The target is the RelE/StbE replicon stabilization toxin.

Target sequence: MKRVSVRLTPEAEKIYESLISKASHSKQEETILNAFHQKIELIKNDVHYGNPVAKRLIPSEYKTKYEVKNLFRVELPGFWRMLYTLTTGNPDIDTLVIVIDIIDHKKYDKVFGYKR

Starting minibinder: MSKEEFIAEVEEAIKKLEEVKTDEARIALVAELKKKAEEVGLDTPLGKVILKAASFLETSKDPYLAIQYAKAILKQV

All structures and changes in binding described here are predictions, not measurements.

What is the expected effect of Y64→E on binding? This tyrosine in the binder's fourth helix rests against target R7 and L8 and hydrogen-bonds to E13. The mutation is expected to diminish binding, so the starting design remains the incumbent, the best so far. The candidate cannot be placed reliably on the target; losing the ring's broad packing surface is a plausible cause.

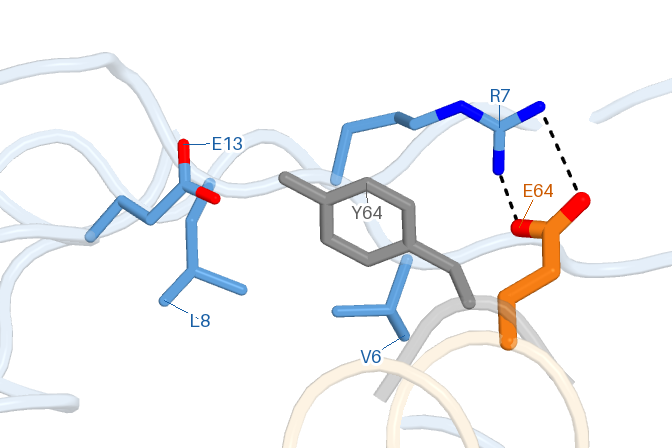
Y64→E near target V6, R7, L8 and E13, with the old side chain gray, the new one orange and target residues blue. These views use one predicted model apiece and draw its polar contacts as dashes; the text counts only contacts that most of the models share.

Is F56→L/Y64→I a help, a hindrance, or neither? Binder F56, in helix 3, lies against target H37, while Y64 meets target R7, L8 and E13. The pair is predicted to be a major hindrance and is dropped. No trustworthy pose emerges, and because two aromatic rings go at once, their costs cannot be separated.

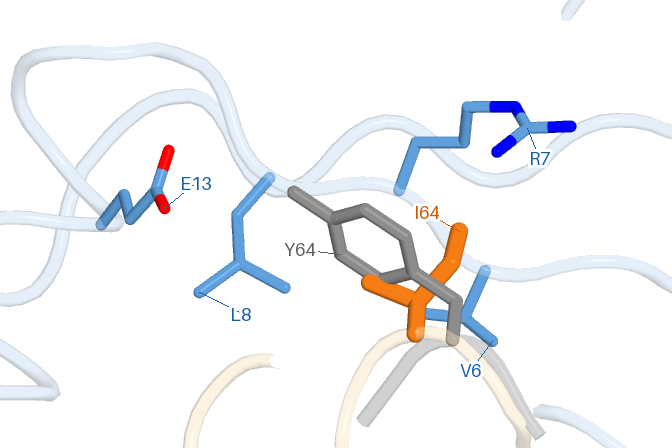
Y64→I beside target V6, R7, L8 and E13.

Is Y64→L, replacing only the tyrosine at target R7, L8 and E13, harmful or helpful? Very harmful, by prediction, so the incumbent stays. The binding arrangement becomes uncertain. Leucine is hydrophobic but has neither a flat ring nor a hydroxyl, which suggests that hydrophobicity alone is not enough here.

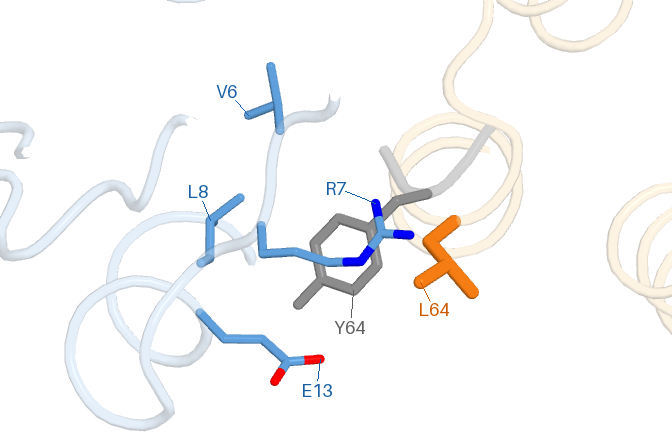
Y64→L with target V6, R7, L8 and E13.

Does binding get worse or better with F56→I/D62→E? Binder F56 touches target H37, and D62, in the loop before helix 4, touches target V6 and K44. Better, the prediction says, and this candidate becomes the incumbent. I56 has no lasting contact, but E62 hydrogen-bonds to the backbone of target V6 and forms salt bridges with R7 and K44. Binder Y69 also gains target L33 and H37, and binder Q76 reaches target S21. Glutamate's extra methylene probably brings its charge within reach of both basic residues, though this pair does not isolate either mutation.

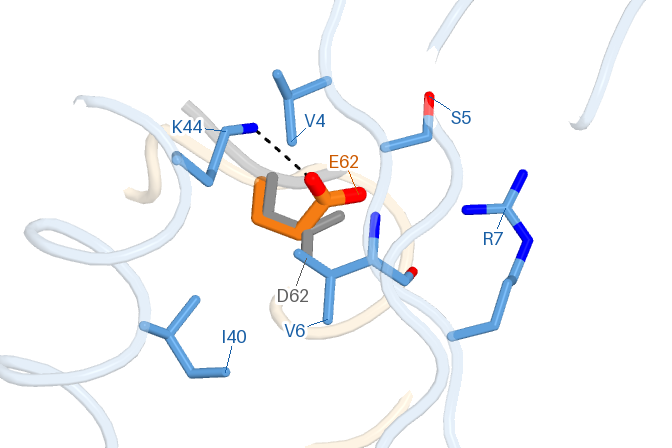
D62→E among target S5, V6, R7 and K44.

What should be expected of Y64→Q/K75→L? Binder Y64 still meets target R7, L8 and E13, and K75, further along helix 4, forms a salt bridge with target E17. Binding is expected to fall sharply, and neither mutation is kept. No dependable pose is found. Glutamine offers hydrogen bonds without a ring, and leucine cannot pair with a charge; either loss could matter.

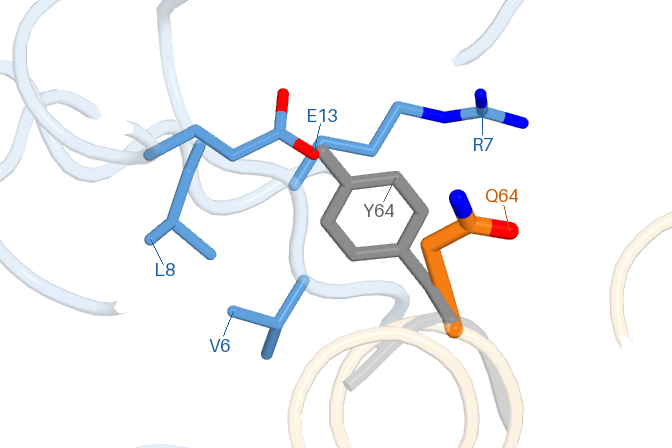
Y64→Q next to target V6, R7, L8 and E13.

What is the verdict on L65→K/A72→R: help, hindrance, or neither? In helix 4, binder L65 nestles among target L8, Y16 and I40, and binder A72 sits against target I20. A severe hindrance is predicted, so the incumbent stands. The complex cannot be modelled with confidence. Both mutations put long, charged side chains against nonpolar surface, where shedding their surrounding water would probably be costly.

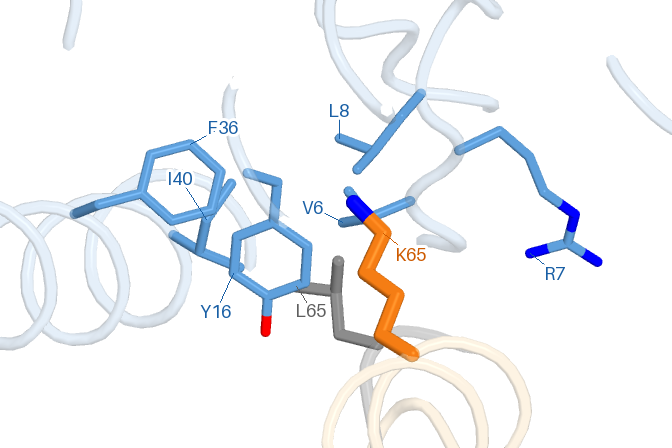
L65→K, laid onto the earlier design's pose, among target L8, Y16, F36 and I40.

Is S60→V harmful or helpful? This serine in the binder's loop has no consistent contact with the target. Very helpful, according to the prediction, and the mutation joins the incumbent. V60 only grazes target H37, but its neighbors adjust. Binder L65 gains packing with target F36 and a backbone hydrogen bond to Y16. Binder E62 settles against target K44 while losing its bonds to V6 and R7, and binder Q68 leaves target Y16. Branched, nonpolar valine may steady the loop, since its own contact hardly explains so large a gain.

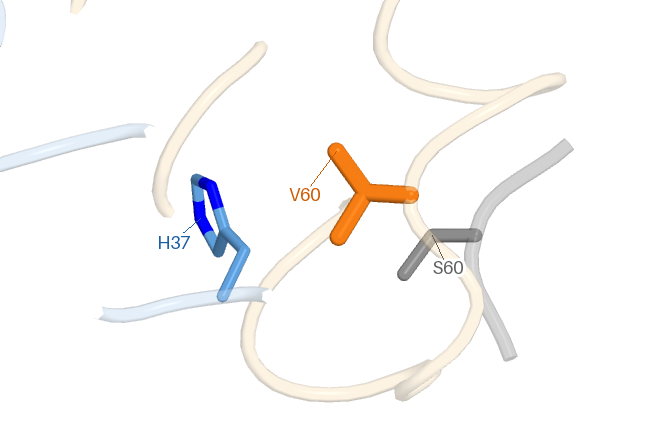
S60→V beside target H37.

Does Q76→M make binding worse or better? Binder Q76, near the end of helix 4, touches target S21. Worse, as computed, so glutamine stays. M76 touches both target I20 and S21, and binder V49 and K52 reach target S24 and E30, respectively. However, binder K61 loses target E41, and binder Y69 loses target Y16 and L33. The new contacts seem not to repay those given up.

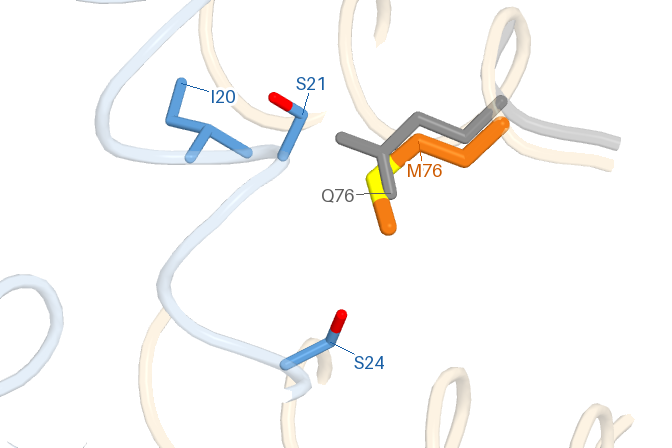
Q76→M near target I20, S21 and S24.

How is E62→F expected to affect binding? The binder's loop glutamate lies against target V6 and K44, forming a salt bridge with the latter. The mutation is expected to diminish binding greatly and is set aside. There is no reliable pose to inspect, but a bulky, uncharged ring cannot replace the salt bridge and may fit this polar spot poorly.

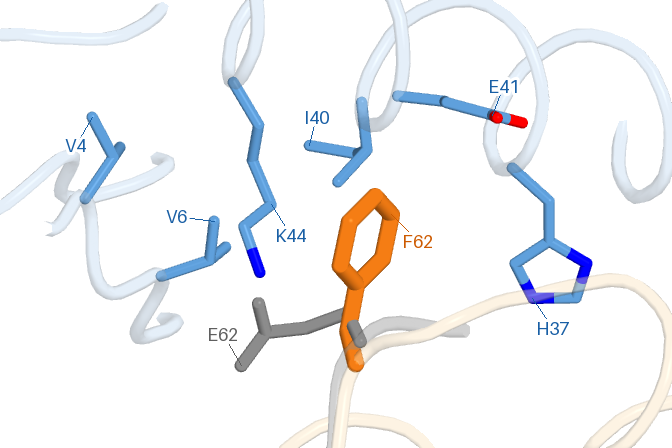
E62→F among target V6, I40, E41 and K44.

Would P63→D/A72→L help, hinder, or do neither? Binder P63, at the start of helix 4, just brushes target K44, and binder A72 rests on target I20. It is predicted to hinder strongly, leaving the incumbent in place. D63 finds no stable partner, while L72 touches target E17 and I20. Binder L65 and Q68 gain contacts, but Y69 parts from target Y16 and Q76 from target S21. Losing proline's rigidity or wedging in a larger side chain could be responsible; the contacts do not settle it.

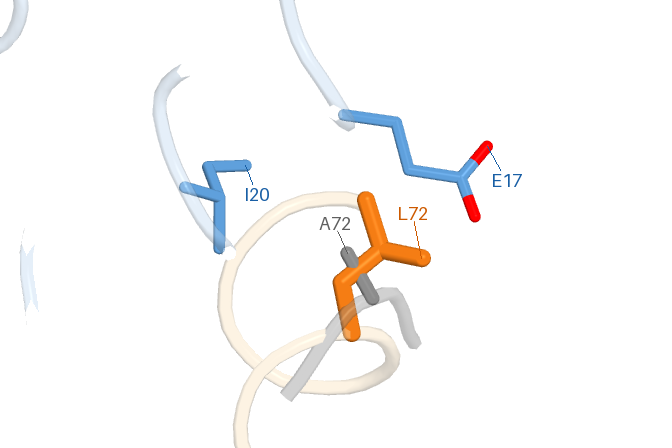
A72→L with target E17 and I20.

Is E38→K/S55→E harmful or helpful? Neither binder residue, in helices 2 and 3 respectively, keeps up contact with the target. Helpful, the prediction indicates, and both mutations enter the incumbent. The new side chains also lack steady partners. Elsewhere, binder K52 hydrogen-bonds to target N34, I56 meets target H37, and K61 forms a salt bridge with target E41, while binder E62 and Y69 lose some packing. Any benefit is presumably indirect, perhaps through redistributed surface charge, and cannot be assigned to either mutation.

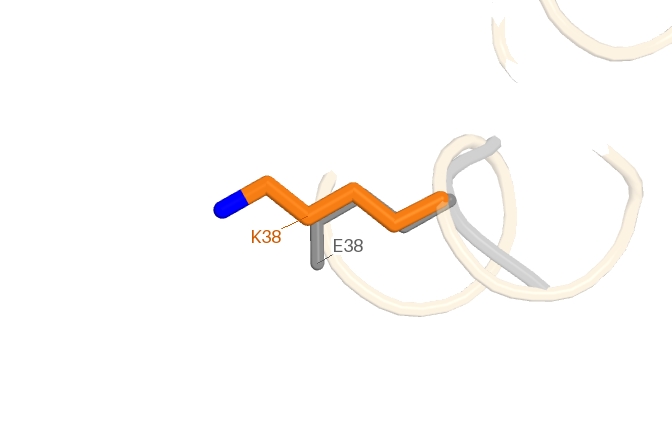
E38→K, with the old binder laid onto the new pose and no target residue near enough to draw.

Is binding worse or better with Y64→L/Y69→R? Binder Y64 now lies along target V6, R7 and L8 and hydrogen-bonds to the L8 backbone, while its helix neighbor Y69 covers target I20. Far worse, as modelled, and the pair is rejected. No convincing pose results. Leucine at 64 was already costly alone, so it may explain the drop, though arginine also seems a poor match for nonpolar I20.

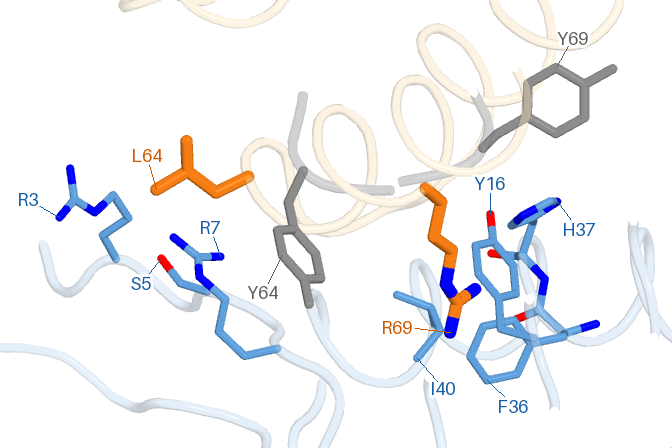
Y64→L/Y69→R, laid onto the earlier design's pose, near target S5, R7, Y16, F36 and H37.

What effect is expected from E62→D? In the incumbent, E62 touches target S5, hydrogen-bonds to the V6 backbone and pairs with R7 and K44. Binding is expected to weaken greatly, so glutamate is retained. D62 keeps the salt bridge to target K44, packs against V6 and makes a backbone hydrogen bond to E41, but misses R7. The binder shifts, gaining target S24 and E30 while losing the contacts of K52 with target N34, I56 with H37 and K61 with E41. Since the charge is unchanged, reach appears to be what matters.

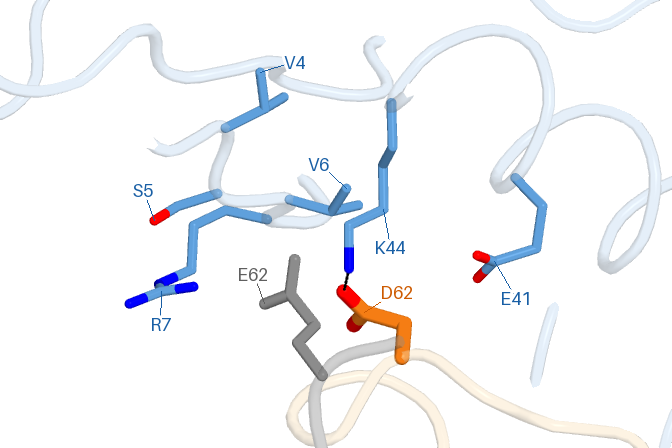
E62→D among target S5, V6, R7, E41 and K44.

Does Y64→R/Q68→I count as a help, a hindrance, or neither? Binder Y64 lines target V6 to L8, and Q68, one turn along, hydrogen-bonds to target E13 and touches Y16. A hindrance, by prediction, and the incumbent holds. R64 leans on target R7, bringing two positive charges together. I68 touches target E13 and Y16 without the hydrogen bond, and binder E62 loses its salt bridge to target R7. Repulsion and lost polar contacts may both contribute.

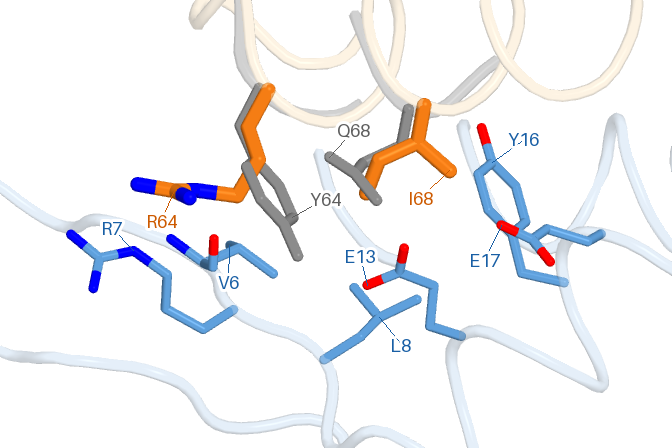
Y64→R/Q68→I beside target R7, L8, E13 and Y16.

Is T59→I/Q76→M harmful or helpful? Binder T59, in helix 3, touches target H37 and Q38, and binder Q76 touches target S21. Neither, apparently: predicted binding is about the same, and the incumbent is kept. I59 trades target Q38 for E41, while M76 touches only target S21. Methionine's earlier penalty may be offset by I59, or may depend on the surrounding design.

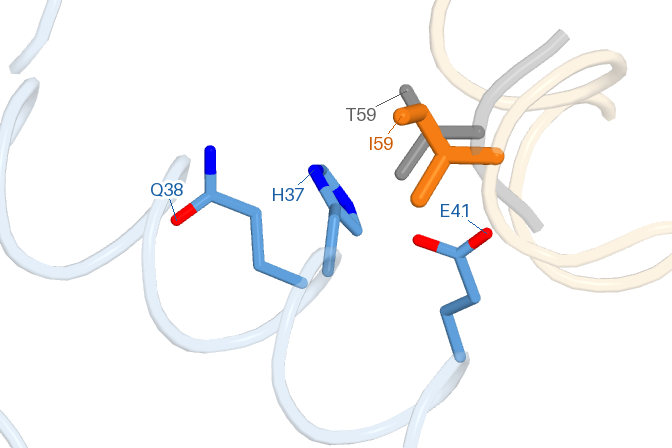
T59→I near target H37, Q38 and E41.

Does binding become worse or better with L65→F/A72→Q? Binder L65 sits among target L8, Y16, F36 and I40, and binder A72 lies against target E17 and I20. Much worse, the prediction says, and neither mutation is carried forward. F65 adds target H37 and Q72 adds a hydrogen bond to target S21, but binder K61 and E62 lose their salt bridges to target E41 and R7. Extra bulk at either position may push the loop out of place.

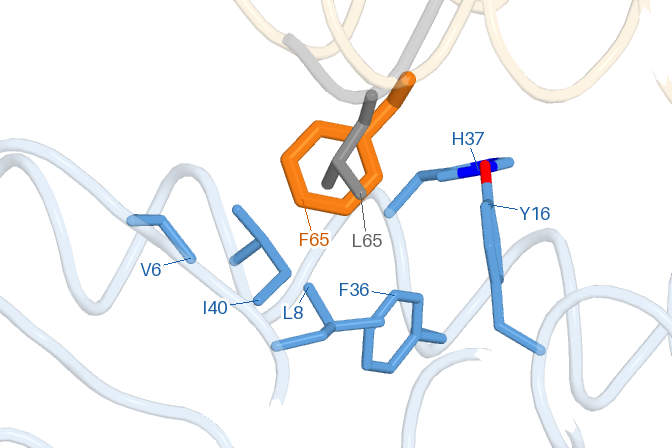
L65→F among target L8, Y16, F36, H37 and I40.

The best design overall carries E38→K/S55→E/F56→I/S60→V/D62→E and is predicted to bind far better than the start.

Its sequence: MSKEEFIAEVEEAIKKLEEVKTDEARIALVAELKKKAKEVGLDTPLGKVILKAAEILETVKEPYLAIQYAKAILKQV

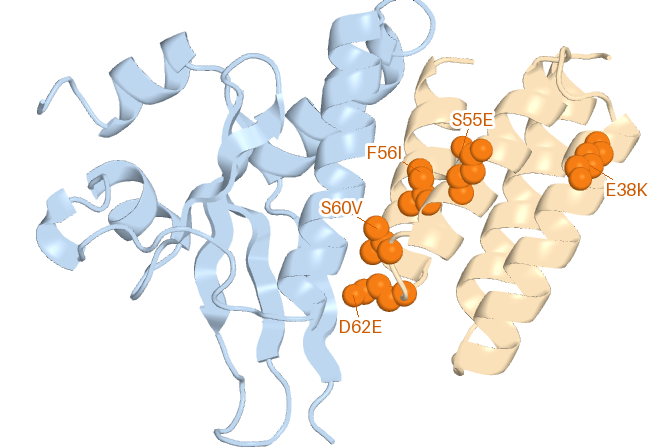
The whole final complex, with the target pale blue, the binder pale orange and side chains that differ from the start as orange spheres.

Against this target, the predictions favor an interface carried by binder helix 4 and the loop before it. They favor tyrosine at 64 along target V6 to L8, and leucine at 65 in the hydrophobic patch of target L8, Y16, F36 and I40. In the loop they prefer valine to serine at 60, which finally rests on target H37 and I40, and glutamate at 62, long enough to reach target R7 and K44. Glutamine is the safer choice at 76.

With less certainty, because these positions change only in pairs, they favor keeping binder Y69 and the small A72 over target I20, Q68 bonded to target E13, and K75 paired with target E17, along with binder K38, E55 and I56. They argue against replacing the tyrosine at 64, putting a shorter acid or an aromatic ring at 62, and adding charge or bulk at 65 and 72, even where that creates new contacts.